# Shaping a nanobody against the CPL3 phosphatase

An exposed leucine projected from a helix at the centre of this site, ringed by aromatic and aliphatic side chains of the starting nanobody. It belonged to the target, RNA polymerase II C-terminal domain phosphatase-like 3 (CPL3) of Arabidopsis thaliana.

Target sequence: FASQKLSLVLDIDHTLLNSAKFNEVESRHEEILRKKEEQDREKPYRHLFRFLHMGMWTKLRPGIWNFLEKASKLYELHLYTMGNKLYATEMAKLLDPKGVLFNGRVISKGDDGDPLDGDERVPKSKDLEGVMGMESSVVIIDDSVRVWPQHKMNLIAVERYLYFPCSRRQFGLLGPSLLEL

Starting nanobody: EVQLVESGGGLVQPGGSLTLSCAASGFTFSDYWLAWYRQAPGKKRELVAGIYSGGSTVYMDSVKGRFTISRDNAKNSVYLQMNSLRAEDTAVYYCARIESSYGESFTDYWGQGTLVTVSS

Computed backbone of the complex, before any changes:
């Protein structure tokens, strides 16, 4: 019993990282990103990735590698995203290249929409149904309170991580993105 | 306006082969990820195979080596070649579009499905 860990459920987008499609990035910003990615590639722990096969840029939140290392010693880690399984699988590989953090504990809701209902085409909320263990022993870290209608006492809401200008526009925010600073 | 129309389903014997096709319209096909899902009666819908906009593919473990997803951007079509079919492959197969804008990727449009029955 003494070796049992609490469960830590981690959202992906805007919590651990921020992604943008190639066609969502302006030419002037794409030039900056390519230079930053070249410099970042030479570091032992990368934070900026250009994924040609997915057609997107992904920027990891600062401190993520140290966070995941320390959190894995205290918690049984789960990834839980409103994204679909294809995206979730790629982001899990990115965050866990050795396959030792999540061990298949990756939940994706983006495949669960109703094919016949336009308003319910994509899922709108998360719950702990797919997370093993007692709900009282689960901690959730997510940038969005709205997607957790039932488990707010378990939720630690974090500031949304918005690196790309398109992500700031998605949330109606003015001023420069982190990329532009 | 977005339409995904599956075809090629039918009855096939175990060990047989079948090719599913999906014709897409109403969007810029080459910009999107496509996928095949399946749903057996009383079961949850599951991802079978996916293909990214860049052409790379992903498969569920139980179909690796037996199924091949491909896309033809000139014809706005995605295909699923199914070989060495088994009884557990019996399901309605759905073609689906995956939206990857705005930092998350989710499946937002589905076809009506095509039935595949594997039975002796």
């Amino acid at each position: 019993f003494a070796s049992q860990k609490l469960s830590l459920v981690l959202d992906i987008d805007h919590t651990l990282l921020n992604s943008a499609k190639f066609n969502e990035v302006e030419s002037r910003h794409e030039e900056i990103l390519r230079k930053k990615e070249e410099q970042d590639r030479e570091k032992p722990y990368r934070h900026l990735f250009r994924f040609l096969h997915m057609g997107m840029w992904t920027k990891l939140r600062p401190g993520i590698w140290n966070f995941l290392e320390k959190a894995s010693k205290l918690y049984e880690l789960h990834l839980y995203t409103m994204g679909n399984k294809l995206y979730a699988t790629e982001m899990a590989k990115l965050l866990d290249p050795k396959g030792v953090l999540f061990n298949g504990r990756v939940i994706s809701k983006g495949d669960d929409g109703d094919p016949l209902d336009g308003d319910e085409r994509v899922p709108k909320s998360k719950d702990l149904e797919g997370v093993m263990g007692m709900e009282s022993s689960v901690v959730i870290i997510d940038d969005s309170v709205r997607v957790w209608p039932q488990h707010k006492m378990n939720l630690i809401a974090v500031e949304r991580y918005l690196y790309f200008p398109c992500s700031r526009r998605q949330f109606g925010l003015l001023g420069p993105s982190l990329l532009e600073l | 306006e977005v339409q995904l129309v599956e075809s090629g389903g039918g009855l096939v014997q175990p060990g047989g082969s079948l090719t599913l096709s999906c014709a897409a319209s109403g969007f810029t096909f080459s910009d999107y990820w496509l996928a095949w899902y399946r749903q057996a009666p009383g079961k949850k819908r599951e991802l079978v195979a996916g293909i990214y906009s860049g052409g790379s593919t992903v498969y569920m473990d139980s179909v690796k080596g037996r199924f091949t997803i491909s896309r033809d951007n000139a014809k706005n079509s995605v295909y699923l070649q199914m070989n060495s079919l088994r009884a557990e492959d019996t399901a309605v197969y759905y073609c689906a579009r995956i939206e990857s804008s705005y930092g998350e990727s989710f499946t937002d449009y589905w076809g009506q499905g095509t039935l595949v029955t594997v039975s002796s």

All structures and outcomes here were computed, and none was tested by experiment. Numbering is sequential along each chain, not by an antibody scheme. Each candidate added binder mutations to the best design so far, called the baseline.

## Candidate 1

The mutations were tryptophan 33 to valine, glutamate 99 to aspartate, tyrosine 102 to leucine and tyrosine 109 to aspartate. In CDR1, Trp33 had covered target Met54, Met56, Leu86 and Tyr87 and hydrogen-bonded to the Met54 backbone. In CDR3, Glu99 had formed a salt bridge with target Lys21, Tyr102 had met target Glu24 and Gln170, and Tyr109 had rested on target Arg121.

Together they greatly weakened predicted affinity and were discarded. No reliable bound arrangement emerged. Stripping a broad indole from a hydrophobic patch was one plausible cause.

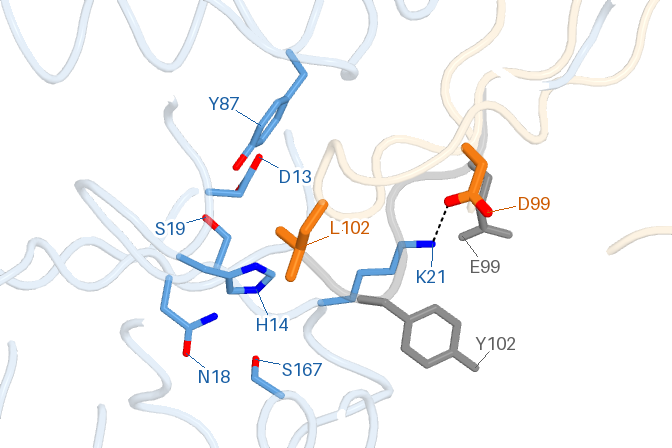
Tyrosine 102 to leucine and glutamate 99 to aspartate, with the old binder overlaid on the new pose, old side chains gray, new ones orange, and target residues including Lys21 and Tyr87 blue. The close-ups each come from a single predicted structure, whose polar contacts are dashed; the text goes by what most predictions agree on, which may be fewer bonds.

## Candidate 2

CDR3 received isoleucine 98 to valine, serine 100 to tyrosine and serine 105 to glycine. Ile98 had touched target Asn84 and Leu86, and Ser100 target Lys21. Ser105 had lain against target Tyr87 and shared a backbone hydrogen bond with Asn84.

The binding outlook was likely negative in the model, and the baseline stayed. Tyr100 spread over target Ser19, Lys21, Met56 and Tyr87, while Val98 lost Leu86 and Gly105 lost Tyr87. The bulky ring may have been awkward to accommodate despite its added contacts.

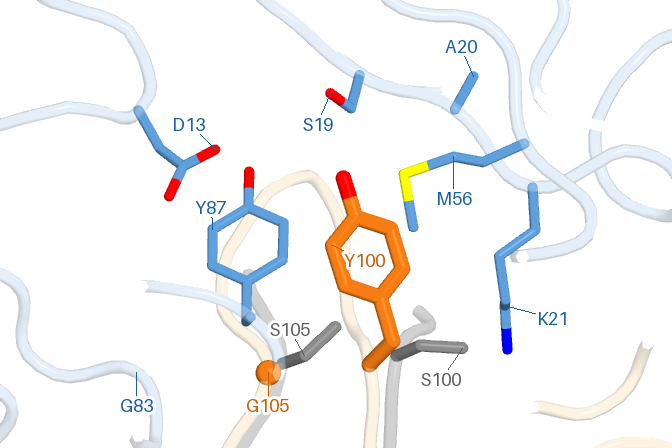
Serine 100 to tyrosine and serine 105 to glycine, with target Ser19, Lys21, Met56 and Tyr87.

## Candidate 3

Isoleucine 98 to valine and serine 105 to glycine recurred, joined by valine 58 to tyrosine and serine 101 to asparagine. In CDR2, Val58 had touched target Leu86, while Ser101 in CDR3 had grazed target Lys21 and Glu24.

The prediction was a better binder, which became the baseline. Tyr58 reached target Thr89 as well as Leu86, and Asn101 hydrogen-bonded to Lys21 and touched Glu24. Val98 and Gly105 kept target Asn84, although binder Gly103 lost its bond to target Ser19. The contrast with candidate 2 suggested a benefit from Tyr58, Asn101 or the absence of Tyr100.

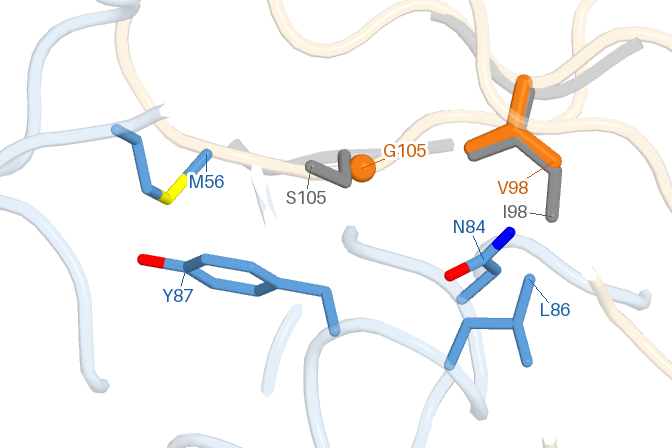
Serine 105 to glycine and isoleucine 98 to valine, with target Met56, Asn84, Leu86 and Tyr87.

## Candidate 4

This candidate combined tryptophan 33 to valine, aspartate 108 to arginine and tyrosine 109 to aspartate. Trp33 had covered the target's hydrophobic patch, Tyr109 had leaned on target Arg121, and Asp108 had brushed the same arginine.

The variant's predicted affinity sank far below the baseline, and it was dropped. Again the binder could not be placed reliably. The mutations shared with candidate 1, at positions 33 and 109, were the natural suspects, although Arg108 might also have repelled target Arg121.

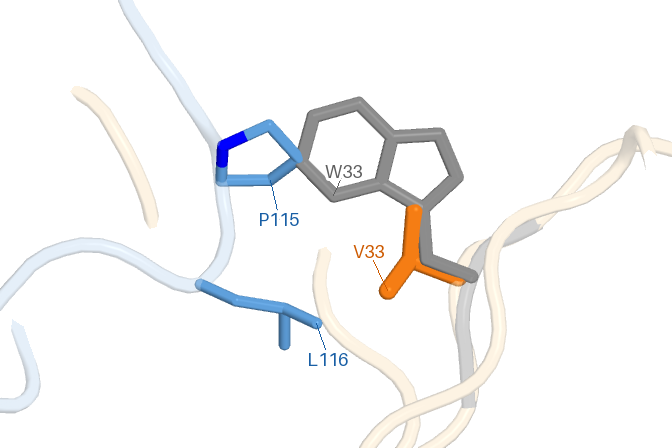
Tryptophan 33 to valine, with the old binder overlaid on the new pose and target Pro115 and Leu116 drawn.

## Candidate 5

The mutations were aspartate 31 to glutamate, asparagine 101 to serine and phenylalanine 106 to tyrosine. In CDR1, Asp31 had skimmed target Lys21 and Asn23. In CDR3, Asn101 had engaged target Lys21 and Glu24, and Phe106 target Met82, Gly83 and Val122.

This set improved predicted affinity and was carried forward. Glu31 hydrogen-bonded to Asn23 and, through its backbone, to Lys21. Ser101 gave up its predecessor's bond, and Tyr106 only grazed target Asn84 and Gly110. The CDR1 bonds may have outweighed these losses, but no mutation was isolated.

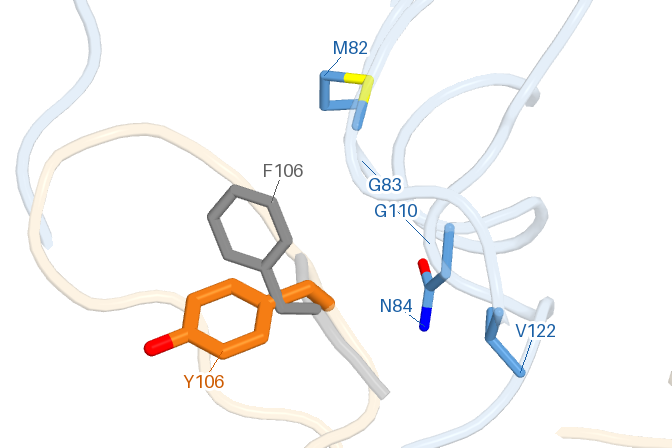
Phenylalanine 106 to tyrosine, with target Met82, Gly83, Asn84, Gly110 and Val122.

## Candidate 6

Glutamate 31 to aspartate was paired with tyrosine 102 to tryptophan. Glu31 had bonded to target Lys21 and Asn23. Tyr102 had touched target Gln170 and bonded through its backbone to target Glu24.

The computed binding outlook was negative, so neither was kept. Trp102 preserved both contacts, but Asp31 lost Asn23, and binder Glu104 lost target Asp13 and Thr81. The larger ring may have displaced the neighbouring loop, though the shorter acid could have contributed.

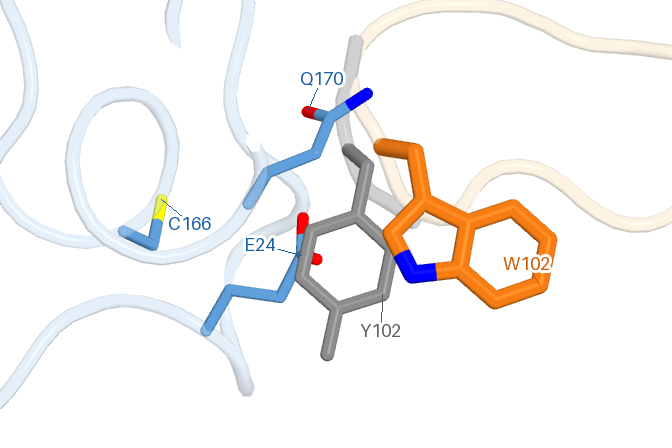
Tyrosine 102 to tryptophan, with target Glu24, Cys166 and Gln170.

## Candidate 7

Glutamate 31 to aspartate now came with methionine 60 to aspartate and serine 100 to isoleucine. Glu31 had held target Lys21 and Asn23, framework Met60 had no steady partner, and Ser100 had brushed target Lys21 and Met56.

The prediction was essentially no change in binding, and the baseline stood. Ile100 settled against Lys21 and Met56, Asp31 kept only Asn23, and Asp60 approached target Lys85. Losses elsewhere, including binder Trp33's contact with Met56, perhaps cancelled the gains.

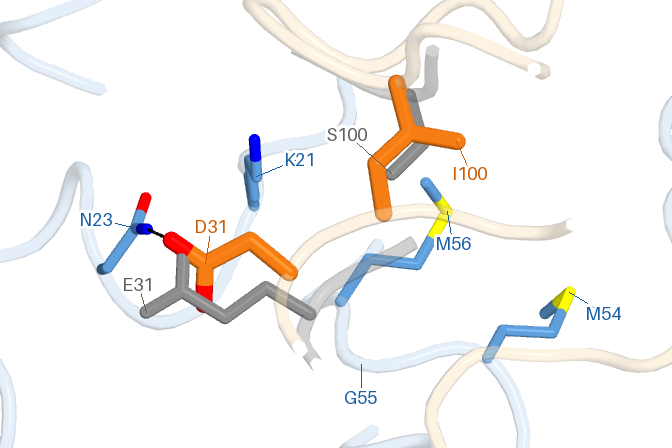
Serine 100 to isoleucine and glutamate 31 to aspartate, with target Lys21, Asn23 and Met56.

## Candidate 8

The mutations were serine 53 to glutamine, glycine 54 to asparagine and glutamate 104 to asparagine. In CDR2, Ser53 and Gly54 had bonded to the backbones of target Met54 and His53, respectively. In CDR3, Glu104 had bonded to target Thr81 and touched target Tyr87 and the like-charged Asp13.

The variant's modelled affinity fell below the baseline, and it was set aside. Asn104 hydrogen-bonded to Asp13, and both new CDR2 residues bonded to the His53 backbone. However, binder Glu31 and Glu99 lost their bonds to target Lys21, as did Tyr102 to target Glu24. Local gains had apparently come at the expense of the wider fit.

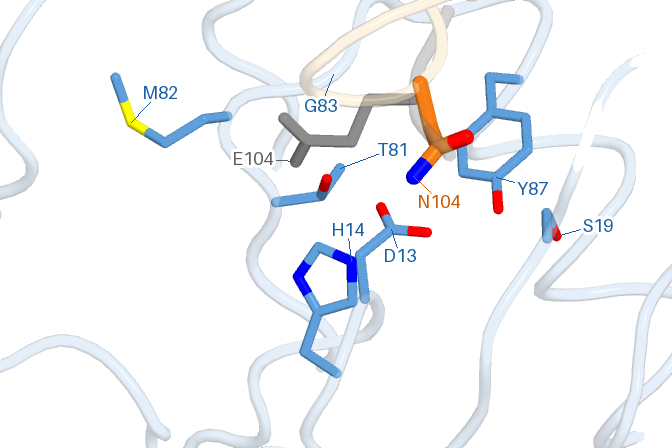
Glutamate 104 to asparagine, with target Asp13, Thr81 and Tyr87.

## Candidate 9

Glutamate 31 to aspartate and methionine 60 to aspartate were combined with serine 56 to aspartate. Glu31 had bonded to target Lys21 and Asn23, Met60 had lacked a partner, and Ser56 in CDR2 had touched target His53.

The combination slightly improved predicted affinity and became the baseline. Asp31 kept the Lys21 bond, Asp56 stayed on His53, and Asp60 grazed target Lys85. Binder Arg45 and Glu104 gained bonds to the backbones of target Asp111 and Gly83, respectively. Weak attraction between Asp60 and Lys85 might have helped, although candidate 7 had carried Asp60 without a net gain.

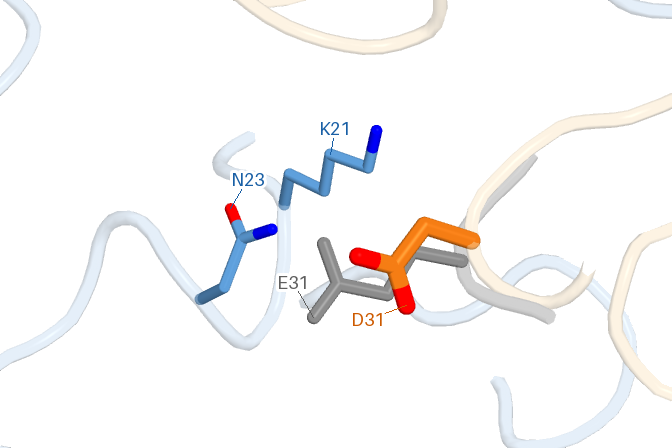
Glutamate 31 to aspartate, with target Lys21 and Asn23.

## Candidate 10

The mutations were aspartate 56 to serine, serine 100 to threonine and tyrosine 109 to valine. The old residues had touched target His53, Met56 and Arg121, respectively.

The modelled binding outlook was neutral, and the baseline remained. Ser56 and Thr100 kept their partners, while Val109 lost steady contact. The ring at 109 seemed dispensable, perhaps because binder Asp108 now lay against Arg121.

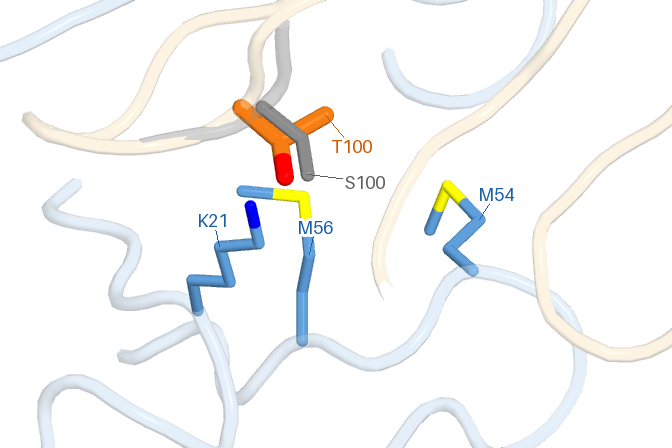
Serine 100 to threonine, with target Lys21, Met54 and Met56.

## Candidate 11

Aspartate 56 to serine and serine 100 to threonine recurred, with tyrosine 58 to tryptophan and valine 98 to threonine. Tyr58 had covered target Lys85, Leu86 and Thr89, whereas Val98 had scarcely reached target Asn84 and Leu86.

The prediction was a slightly better binder, and all these mutations were carried forward. Trp58 lay across Lys85 and Leu86, Thr98 hydrogen-bonded to Asn84, and positions 56 and 100 kept their partners. Threonine resembles valine in shape but offers a hydroxyl to a neighbouring amide. Comparison with candidate 10 pointed to Thr98 or Trp58 without separating them.

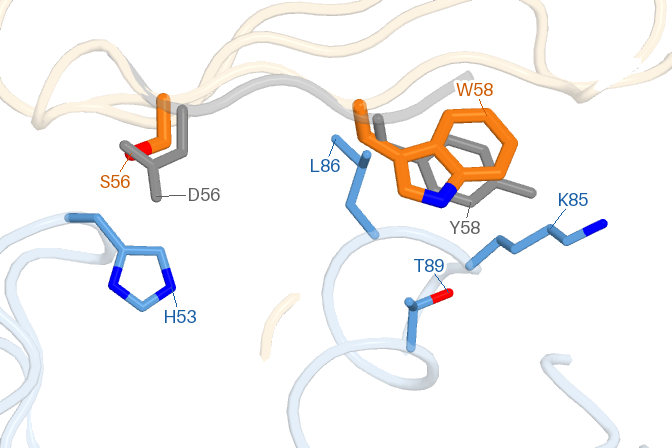
Tyrosine 58 to tryptophan and aspartate 56 to serine, with target His53, Lys85, Leu86 and Thr89.

## Candidate 12

The only mutation was glycine 105 to leucine. Gly105 had shared a backbone hydrogen bond with target Asn84.

The variant's predicted affinity dropped below the baseline, so glycine stayed. Leu105 kept that bond and added contacts with target Met56 and Tyr87, but binder Asp31, Arg45 and Tyr52 lost contacts with target Lys21, Pro115 and His53, respectively. Making room for leucine probably shifted the whole nanobody.

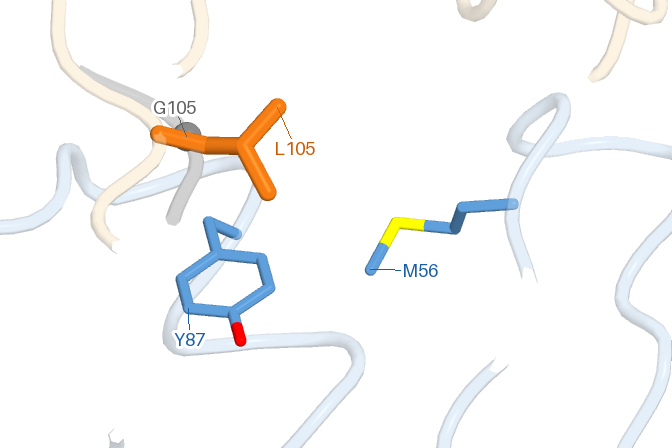
Glycine 105 to leucine, with target Met56 and Tyr87.

## Candidate 13

Tyrosine 102 to phenylalanine removed a hydroxyl. Tyr102 had rested on target Gln170, its backbone bonded to target Glu24.

The mutation left predicted affinity about as it was and was not adopted. Phe102 reproduced both contacts, suggesting that the hydroxyl contributed little.

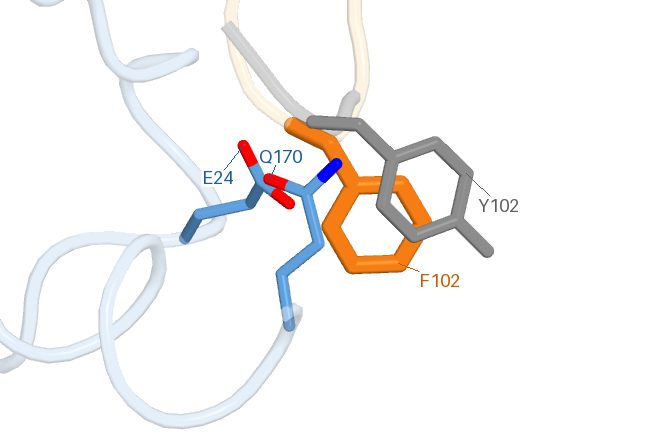
Tyrosine 102 to phenylalanine, with target Glu24 and Gln170.

## Candidate 14

Glutamate 104 to leucine was made alone. Glu104 had sat against target Asp13 and Tyr87, hydrogen-bonding to target Thr81 and the backbones of Met82 and Gly83.

The computed binding outlook was neutral, and glutamate remained. Leu104 touched Asp13 and Tyr87 without those bonds. Relief from charge repulsion plausibly balanced their loss.

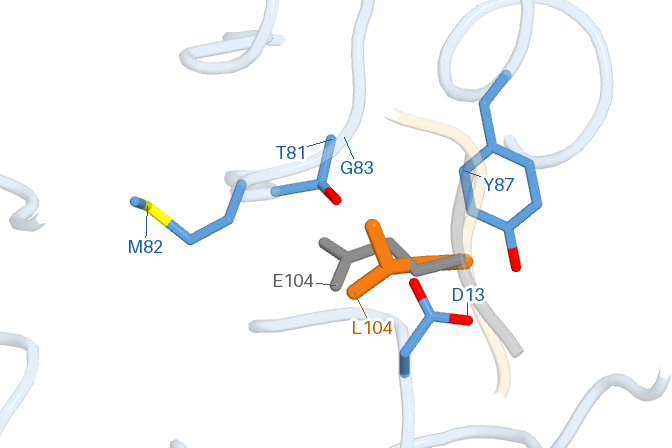
Glutamate 104 to leucine, with target Asp13, Thr81, Met82, Gly83 and Tyr87.

## Candidate 15

Serine 56 to aspartate accompanied tyrosine 109 to valine. Ser56 had touched target His53, and Tyr109 had both leaned on and hydrogen-bonded to target Arg121.

No real change in binding was predicted, and the baseline held. Asp56 kept His53, while Val109 lost Arg121. Position 56 appeared to accept either small polar residue.

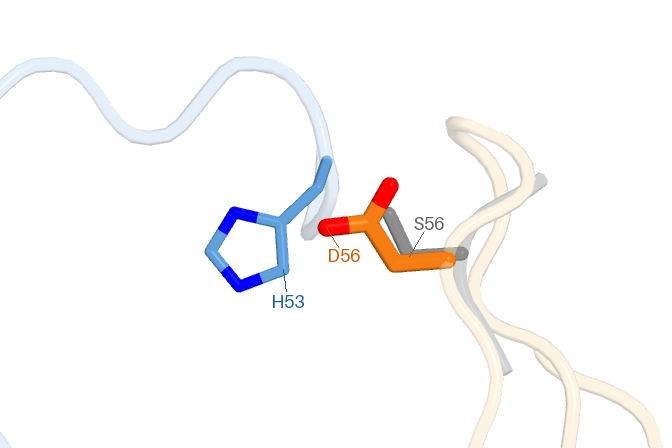
Serine 56 to aspartate, with target His53.

## Candidate 16

Aspartate 31 to glutamate was paired with tyrosine 109 to valine. Asp31 had bonded to target Lys21 and Asn23, and Tyr109 to target Arg121.

The variant's expected affinity stayed level with the baseline, which was retained. Glu31 held only Asn23, and Val109 again had no steady partner. This repeated tolerance suggested that candidates 1 and 4 had suffered more from losing Trp33, or from a charge at 109, than from losing the Tyr109 ring.

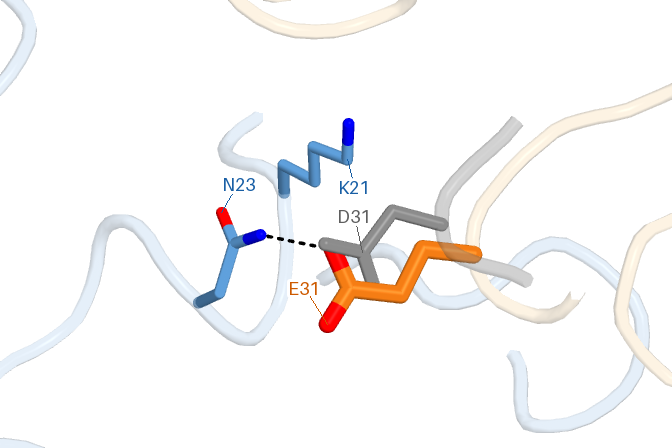
Aspartate 31 to glutamate, with target Lys21 and Asn23.

## The resulting design and the target's preferences

Candidate 11 was the best overall and was predicted to bind far better than the starting nanobody. It differed from the start by Trp58, Asp60, Thr98, Thr100, Gly105 and Tyr106.

Final sequence: EVQLVESGGGLVQPGGSLTLSCAASGFTFSDYWLAWYRQAPGKKRELVAGIYSGGSTWYDDSVKGRFTISRDNAKNSVYLQMNSLRAEDTAVYYCARTETSYGEGYTDYWGQGTLVTVSS

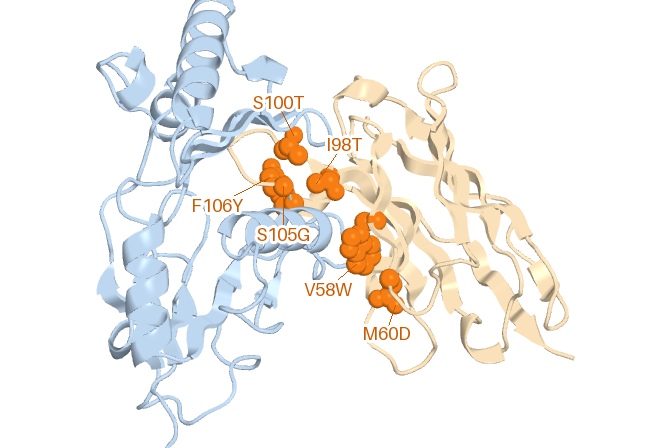
The final complex, with the target pale blue, the binder pale orange and side chains that differ from the start as orange spheres.

The predictions favored aromatic cover for the patch around target Leu86 and Met54, supplied by binder Trp33, Tyr52 and a large ring at 58. Around this core they favored polar partners: Thr98 for target Asn84, Glu99 for target Lys21, and either acid at 31 near target Asn23. Framework Tyr37, Arg45 and Trp110 held the target loop from Asp111 to Pro115, although they were never varied.

In the binder's CDR3, the preferred designs had glycine at 105, serine or threonine at 100, and tyrosine at 102, where phenylalanine served equally. Aspartate at 56, leucine at 104 and valine at 109 were tolerated. The clearest single mutation to avoid was glycine 105 to leucine. Valine at 33 with aspartate at 109 accompanied the largest predicted losses, while Tyr100, Trp102 and the grouping of Gln53, Asn54 and Asn104 appeared only in unfavorable combinations. Overall, the predictions favored added contacts that left the rest of the interface largely in place.